# Reviewing a minibinder for a PqqD family protein

A glutamine on a β-strand sits at the center of this site, where the binder's first helix, long loop and short strand converge. The target is a PqqD family protein from unclassified Candidatus Rokubacteria, possibly a single domain of it, and the binder has 72 residues. All structures and effects on binding here come from computation, with no experimental measurement.

Target sequence: MSKVATLKLRSRVRLERSADCRGGLLIDIPSAALCQCNGSAWELLGALKSGASVEQLIGLLTTGYAVPDATARHDVSTFIRQLRSIGVLNGAA

Starting binder: MTKEEEKELAKEVAEVFNKYQEKYPLPPDPDGNGPLINPIPFEGLKNADFLDSPEEKKKAKKIYEKIKKVLQ

Here is the predicted structure of the unmutated complex.
């Protein structure tokens, strides 16, 4: 079951696109968190900067990257778990 | 450190890590690859072996020292 809760990056988190525009970096100076990101991760992060539900993130993968729904759901779950582990998400859920 | 200084420092970090992404690219995202995120220890800036020149390494080390002070 999808959740309606909105997930959002902490406002202090900076997103800096890579020079080749194929992805970028997530940077949180106060916690020294630094992550390189591929293109689909970058798309999800952009949405999370403004706030997004799990279902919206799944939709970005299924529509933008031709990923089956089950795969997209697993990938989003894994991705959010990683972001929480780093400590860059607000506690919207 | 002010929020404006943090923003500028983040840009400096990104410039340094463009070289990192060049040397250690994440797997390509062919036709619906999953999202990949790779944490990079900020300690890697201290002795940034992914940089080729001493000048770049010195710049990275200065960035490392700035971030280290923020953590304190």

Each trial mutates the parent, meaning the best design so far. Mutations are always in the binder.

## 1. Pro25→Leu/Leu26→Val

In the binder's loop, Pro25 grazes target Gln36, and Leu26 lies against target Gln36, Cys37 and Asn38. The predicted effect on affinity is detrimental, so the parent stays. Leu25 makes only glancing contacts, while Val26 and binder Asn38 both lose side-chain contact with target Gln36. Shorter reach or a looser loop could be responsible.

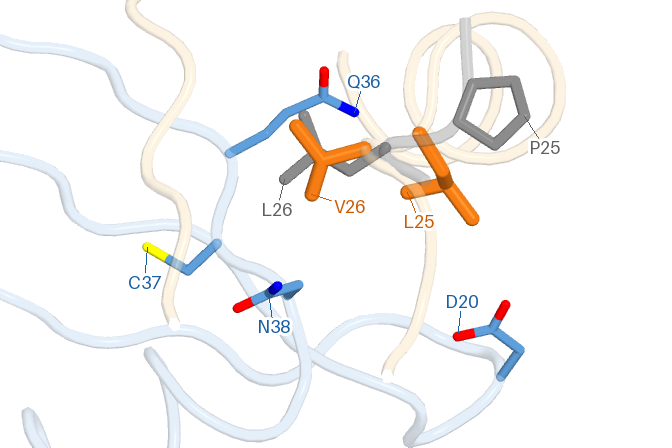
Pro25→Leu/Leu26→Val near target Gln36, Cys37 and Asn38, with old side chains gray, new ones orange and target residues blue. Only one of the repeated predictions is pictured each time, with dashes for its possible hydrogen bonds; the description keeps to bonds found in a majority of the models.

## 2. Pro28→Asp/Ile37→Val

Loop residue Pro28 has no steady partner, and strand residue Ile37 rests on target Cys37, Phe79 and Gln82. Edited this way, the binder is predicted to bind more strongly, and it becomes the parent. Asp28 forms a salt bridge with target Arg22. Val37 keeps the old contacts, adds target Cys35 and hydrogen-bonds through its backbone to target Gln82. Either mutation could supply the gain.

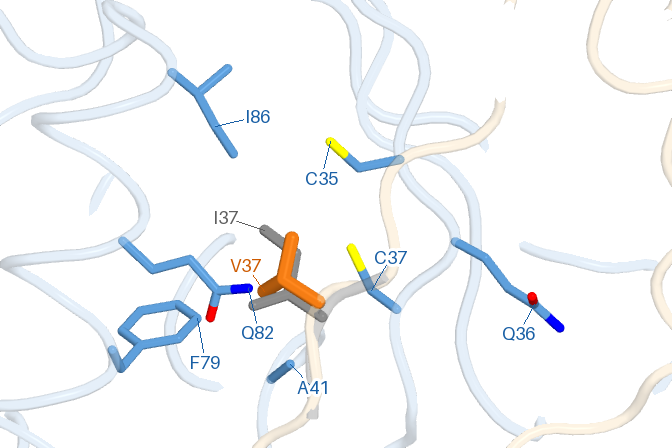
Ile37→Val among target Cys35, Cys37, Phe79 and Gln82.

## 3. Leu9→Phe/Tyr24→Val/Asp29→Leu

Leu9, in the first helix, touches target Ile29, and Tyr24's backbone bonds to target Gln36. Loop residue Asp29 hydrogen-bonds to target Asn38 and Ser40. With these mutations, we expect much looser binding and keep the parent. Phe9 and Val24 preserve their contacts, but Leu29 trades its hydrogen bonds for packing against target Tyr65 and Val67, plausibly a poor exchange.

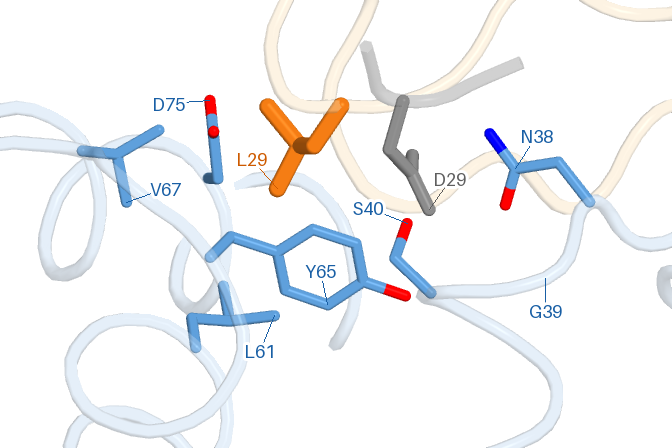
Asp29→Leu near target Asn38, Ser40, Tyr65 and Val67.

## 4. Glu6→His/Tyr20→Leu

In the first helix, Glu6 leans on target Pro30 and Tyr20 brushes target Gln36. When both are replaced, predicted binding persists about unchanged, and the parent stays. His6 bonds to the backbone of target Arg12 and Ile29, but binder Asp29 loses hydrogen bonds, perhaps cancelling the benefit.

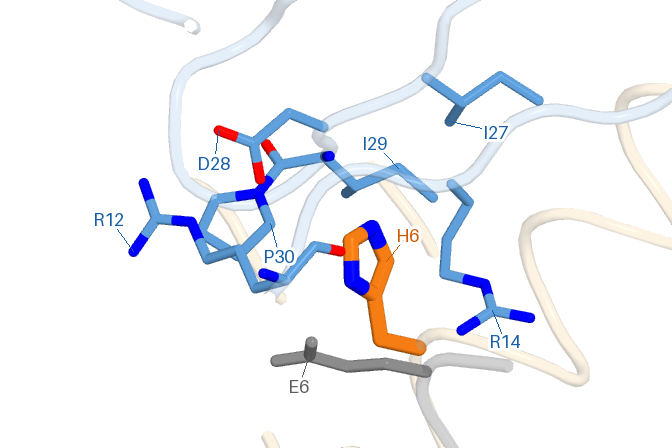
Glu6→His beside target Arg12, Arg14, Ile29 and Pro30.

## 5. Ala10→Gly/Leu71→Lys

Ala10 sits against target Arg14 and Ile27, while Leu71, in the third helix, covers target Ser31 and Ala32. The computed effect on affinity is detrimental, and both are dropped. Gly10 hardly reaches the target, and Lys71 retains only target Ala32. Lost nonpolar packing and glycine's weak helix preference are likely costs.

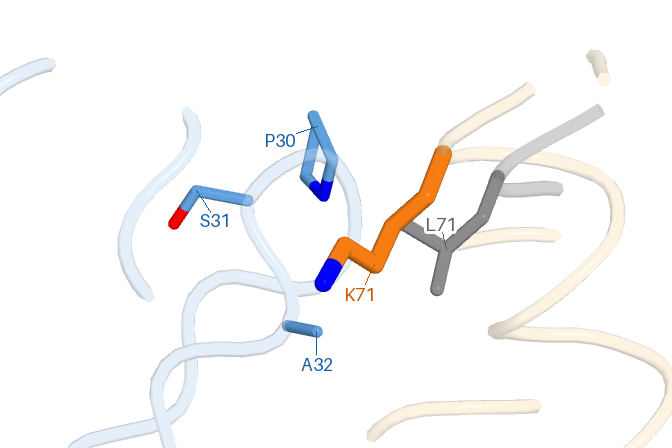
Leu71→Lys near target Pro30, Ser31 and Ala32.

## 6. Lys3→Glu/Asn38→Glu

Lys3 skims target Arg14, and binder Asn38 bonds to target Gln36 through both backbone and side chain. This variant is predicted to bind about as strongly as the parent, which stays. Glu3 gains a salt bridge with target Arg14, while Glu38 keeps only the backbone bond. The changes may offset, or both may matter little.

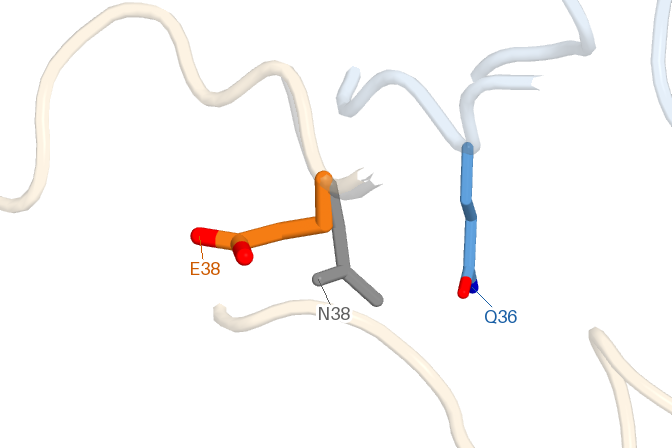
Binder Asn38→Glu opposite target Gln36.

## 7. Val13→Ile/Ala14→Val/Asp29→Pro

Helical Val13 touches target Ile27 and Leu34, Ala14 meets target Glu16, and Asp29 bonds to target Asn38 and Ser40. Introducing all three mutations gives looser modelled binding, so none is kept. Ile13 and Val14 hold the same partners, but Pro29 only grazes target Tyr65, making its lost hydrogen bonds the likeliest cause.

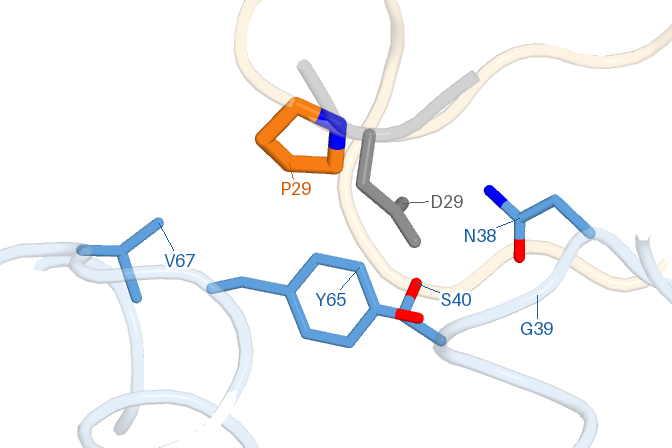
Asp29→Pro near target Asn38, Ser40 and Tyr65.

## 8. Leu9→Asn/Ala10→His

These helix neighbors face target Ile29 (Leu9) and target Arg14 and Ile27 (Ala10). When both are mutated, the interaction is predicted to weaken sharply, and the parent stands. Asn9 largely releases target Ile29, while His10 adds a hydrogen bond to target Glu16. Polar groups probably suit this patch poorly, and histidine's bulk may displace the helix.

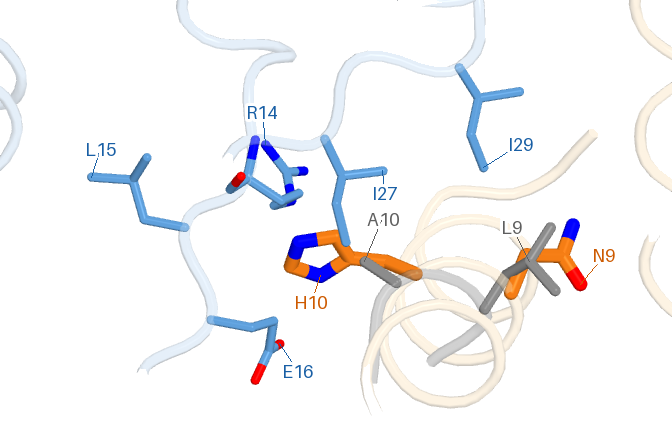
Leu9→Asn/Ala10→His facing target Arg14, Glu16, Ile27 and Ile29.

## 9. Glu6→Asp/Tyr20→Thr/Asp29→Glu

Glu6 contacts target Pro30, Tyr20 lightly meets target Gln36, and Asp29 bonds to target Asn38 and Ser40. The predicted effect on affinity is strongly detrimental, so the parent stays. Yet Asp6 gains a salt bridge with target Arg14, and Glu29 keeps the hydrogen bonds. Binder Asn38 loses its side-chain bond to target Gln36, but the contacts do not explain so large a drop.

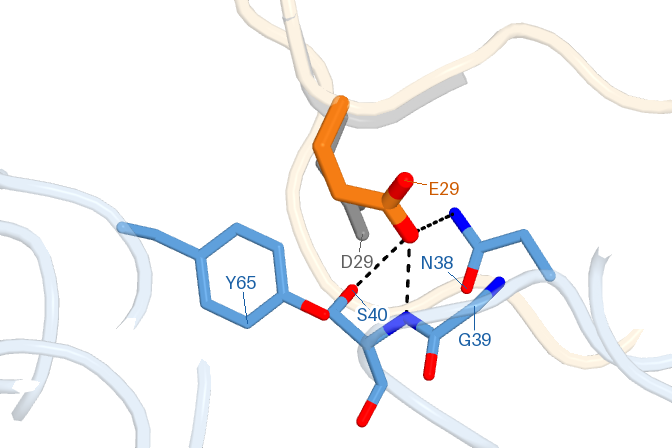
Asp29→Glu beside target Asn38, Gly39, Ser40 and Tyr65.

## 10. Met1→Glu/Pro25→Glu

Met1 and Pro25 make faint contact with target Ile29 and Gln36, respectively. With two glutamates, the binder is expected to bind less strongly, and both are discarded. Glu1 finds no partner, Glu25 approaches the like-charged target Asp20, and binder Asp28 loses its salt bridge. Repulsion may contribute, though the Leu25 variant also declined, hinting that proline helps shape the loop.

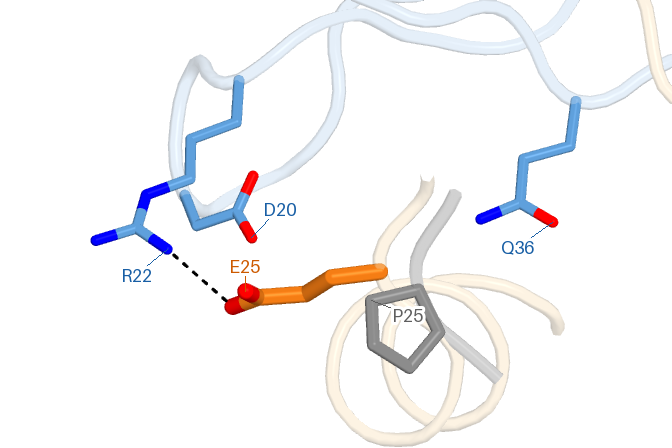
Pro25→Glu near target Asp20, Arg22 and Gln36.

## 11. Asp29→Thr/Val37→Tyr

Asp29 bonds to target Asn38 and Ser40, while Val37 nestles among target Cys35, Cys37, Phe79 and Gln82. If we introduce this pair, we expect looser binding, so the parent remains. Thr29 has no lasting contact, and Tyr37 keeps its neighbors but loses the backbone bond to target Gln82. The ring may be too bulky, although either mutation could be responsible.

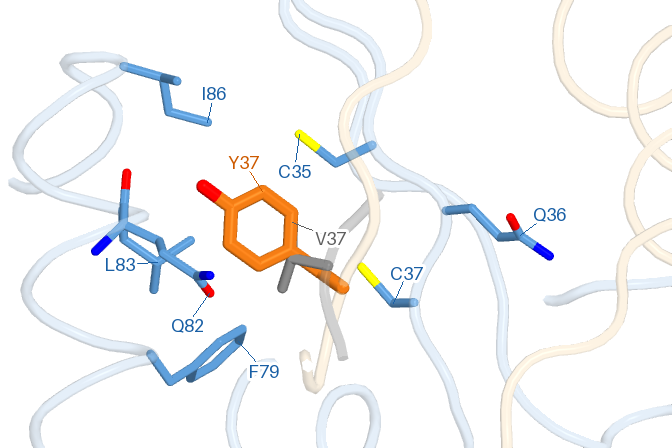
Val37→Tyr among target Cys35, Cys37, Phe79 and Gln82.

## 12. Asp28→Lys/Ile40→Leu

Binder Asp28 pairs with target Arg22, and Ile40, just past the strand, contacts target Leu34 and Gln36. With both mutations applied, predicted binding weakens, and neither is kept. Leu40 preserves the contacts, including a backbone bond to target Leu34. Lys28 puts positive charge beside target Arg22, the more likely cost.

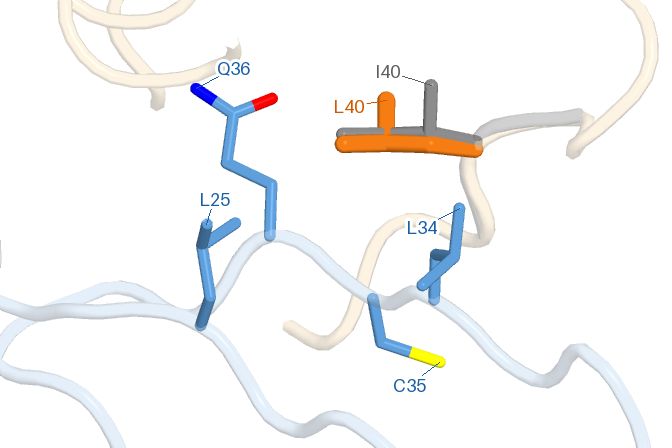
Ile40→Leu against target Leu34 and Gln36.

## 13. Lys11→Arg/Val13→Ile/Asp29→Tyr

Lys11 grazes target Glu16, Val13 touches target Ile27 and Leu34, and Asp29 bonds to target Asn38 and Ser40. The predicted effect on affinity is beneficial, making this the new parent. Arg11 and Ile13 keep the same partners. Tyr29 spreads across target Ser40, Leu61, Tyr65 and Val67 and hydrogen-bonds to target Asp75, while binder Asp28 leaves target Arg22 for Asn38 and Gly39. Tyrosine, though never tested alone, plausibly helps by combining broad packing with a polar tip, which Leu, Pro, Glu and Thr do not match.

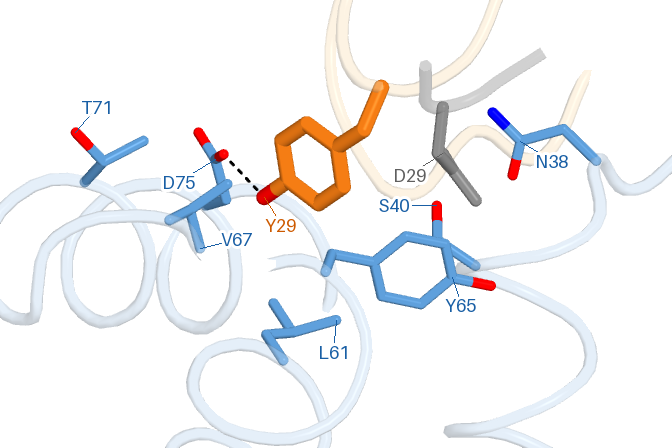
Asp29→Tyr among target Ser40, Leu61, Tyr65, Val67 and Asp75.

## 14. Glu6→Ser/Phe17→Met

Glu6 now forms a salt bridge with target Arg14 and touches target Ile29. Phe17, further along the helix, covers target Leu25 and Leu34. So edited, the binder is predicted to bind more strongly and becomes the parent. Ser6 hydrogen-bonds to target Arg14, and Met17 retains both leucines. Flexible methionine may fit better, but the contacts give no clear explanation.

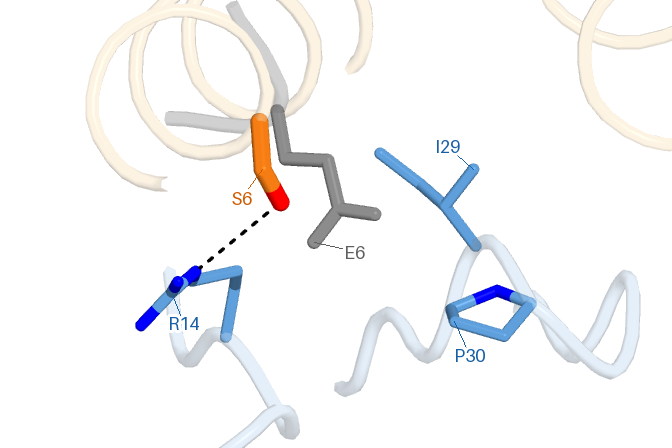
Glu6→Ser near target Arg14, Ile29 and Pro30.

## 15. Lys3→Pro/Tyr24→His/Val37→Ala

Lys3 skims target Arg14, Tyr24's backbone bonds to target Gln36, and Val37 contacts target Cys35, Cys37, Phe79 and Ile86. With these mutations, we expect roughly steady binding, and the parent stays. Pro3 and His24 keep their contacts. Ala37 retains just target Cys35 and the backbone bond to target Gln82, suggesting that filling this pocket is not essential.

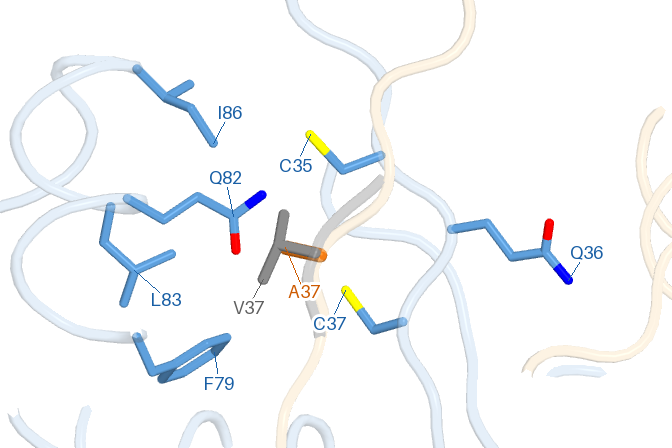
Val37→Ala near target Cys35, Phe79, Gln82 and Ile86.

## 16. Ala10→Pro/Ala14→Glu

Ala10 and Ala14, a helical turn apart, face target Arg14 and Glu16, respectively. When both are replaced, the modelled interaction weakens greatly, and the parent is retained. Glu14 brings negative charge beside target Glu16, and binder Ser6 and Lys7 lose target Arg14. Proline probably distorts the helix, compounding the repulsion.

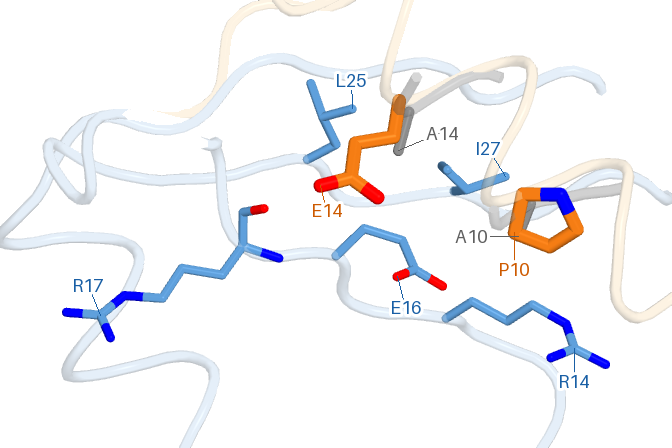
Ala10→Pro/Ala14→Glu facing target Arg14, Glu16 and Leu25.

## The resulting design

The best design comes from trial 14 and carries Glu6→Ser/Lys11→Arg/Val13→Ile/Phe17→Met/Pro28→Asp/Asp29→Tyr/Ile37→Val. It is predicted to bind far better than the starting binder, with a confidently modelled interface.

Final binder: MTKEESKELAREIAEVMNKYQEKYPLPDYPDGNGPLVNPIPFEGLKNADFLDSPEEKKKAKKIYEKIKKVLQ

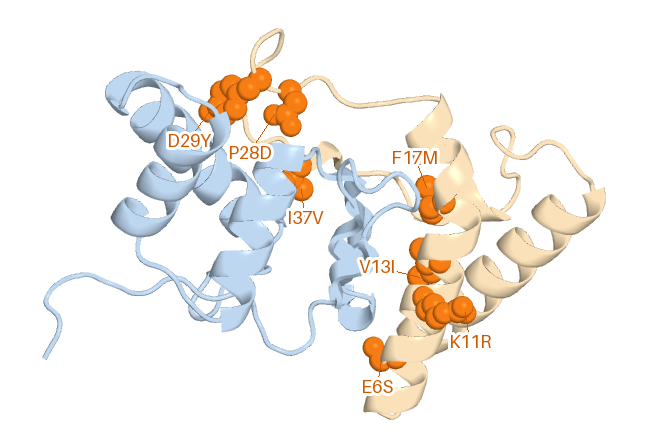
The final complex, with the target pale blue, the binder pale orange and side chains that differ from the start as orange spheres.

## What this target wants

The predictions favor a binder whose residues 36, 38 and 40 pair backbone to backbone with target Asn38, Gln36 and Leu34. Around that strand, they favor Pro25 and Leu26, aspartate at 28, and tyrosine at 29 reaching target Tyr65 and Asp75. Pro35, never varied, sits against target Leu44, Leu61 and Phe79. Position 37 suits a compact nonpolar side chain.

Along the first helix, they favor nonpolar residues at 9, 13 and 17 over target Ile29, Ile27, Leu34 and Leu25, with alanine at 10 and 14. Serine at 6 suffices to engage target Arg14.

They disfavor glycine, histidine or proline at 10, tyrosine at 37, and like charges near target Glu16, Asp20 or Arg22. Every trial combines mutations, so each single-position preference remains an inference.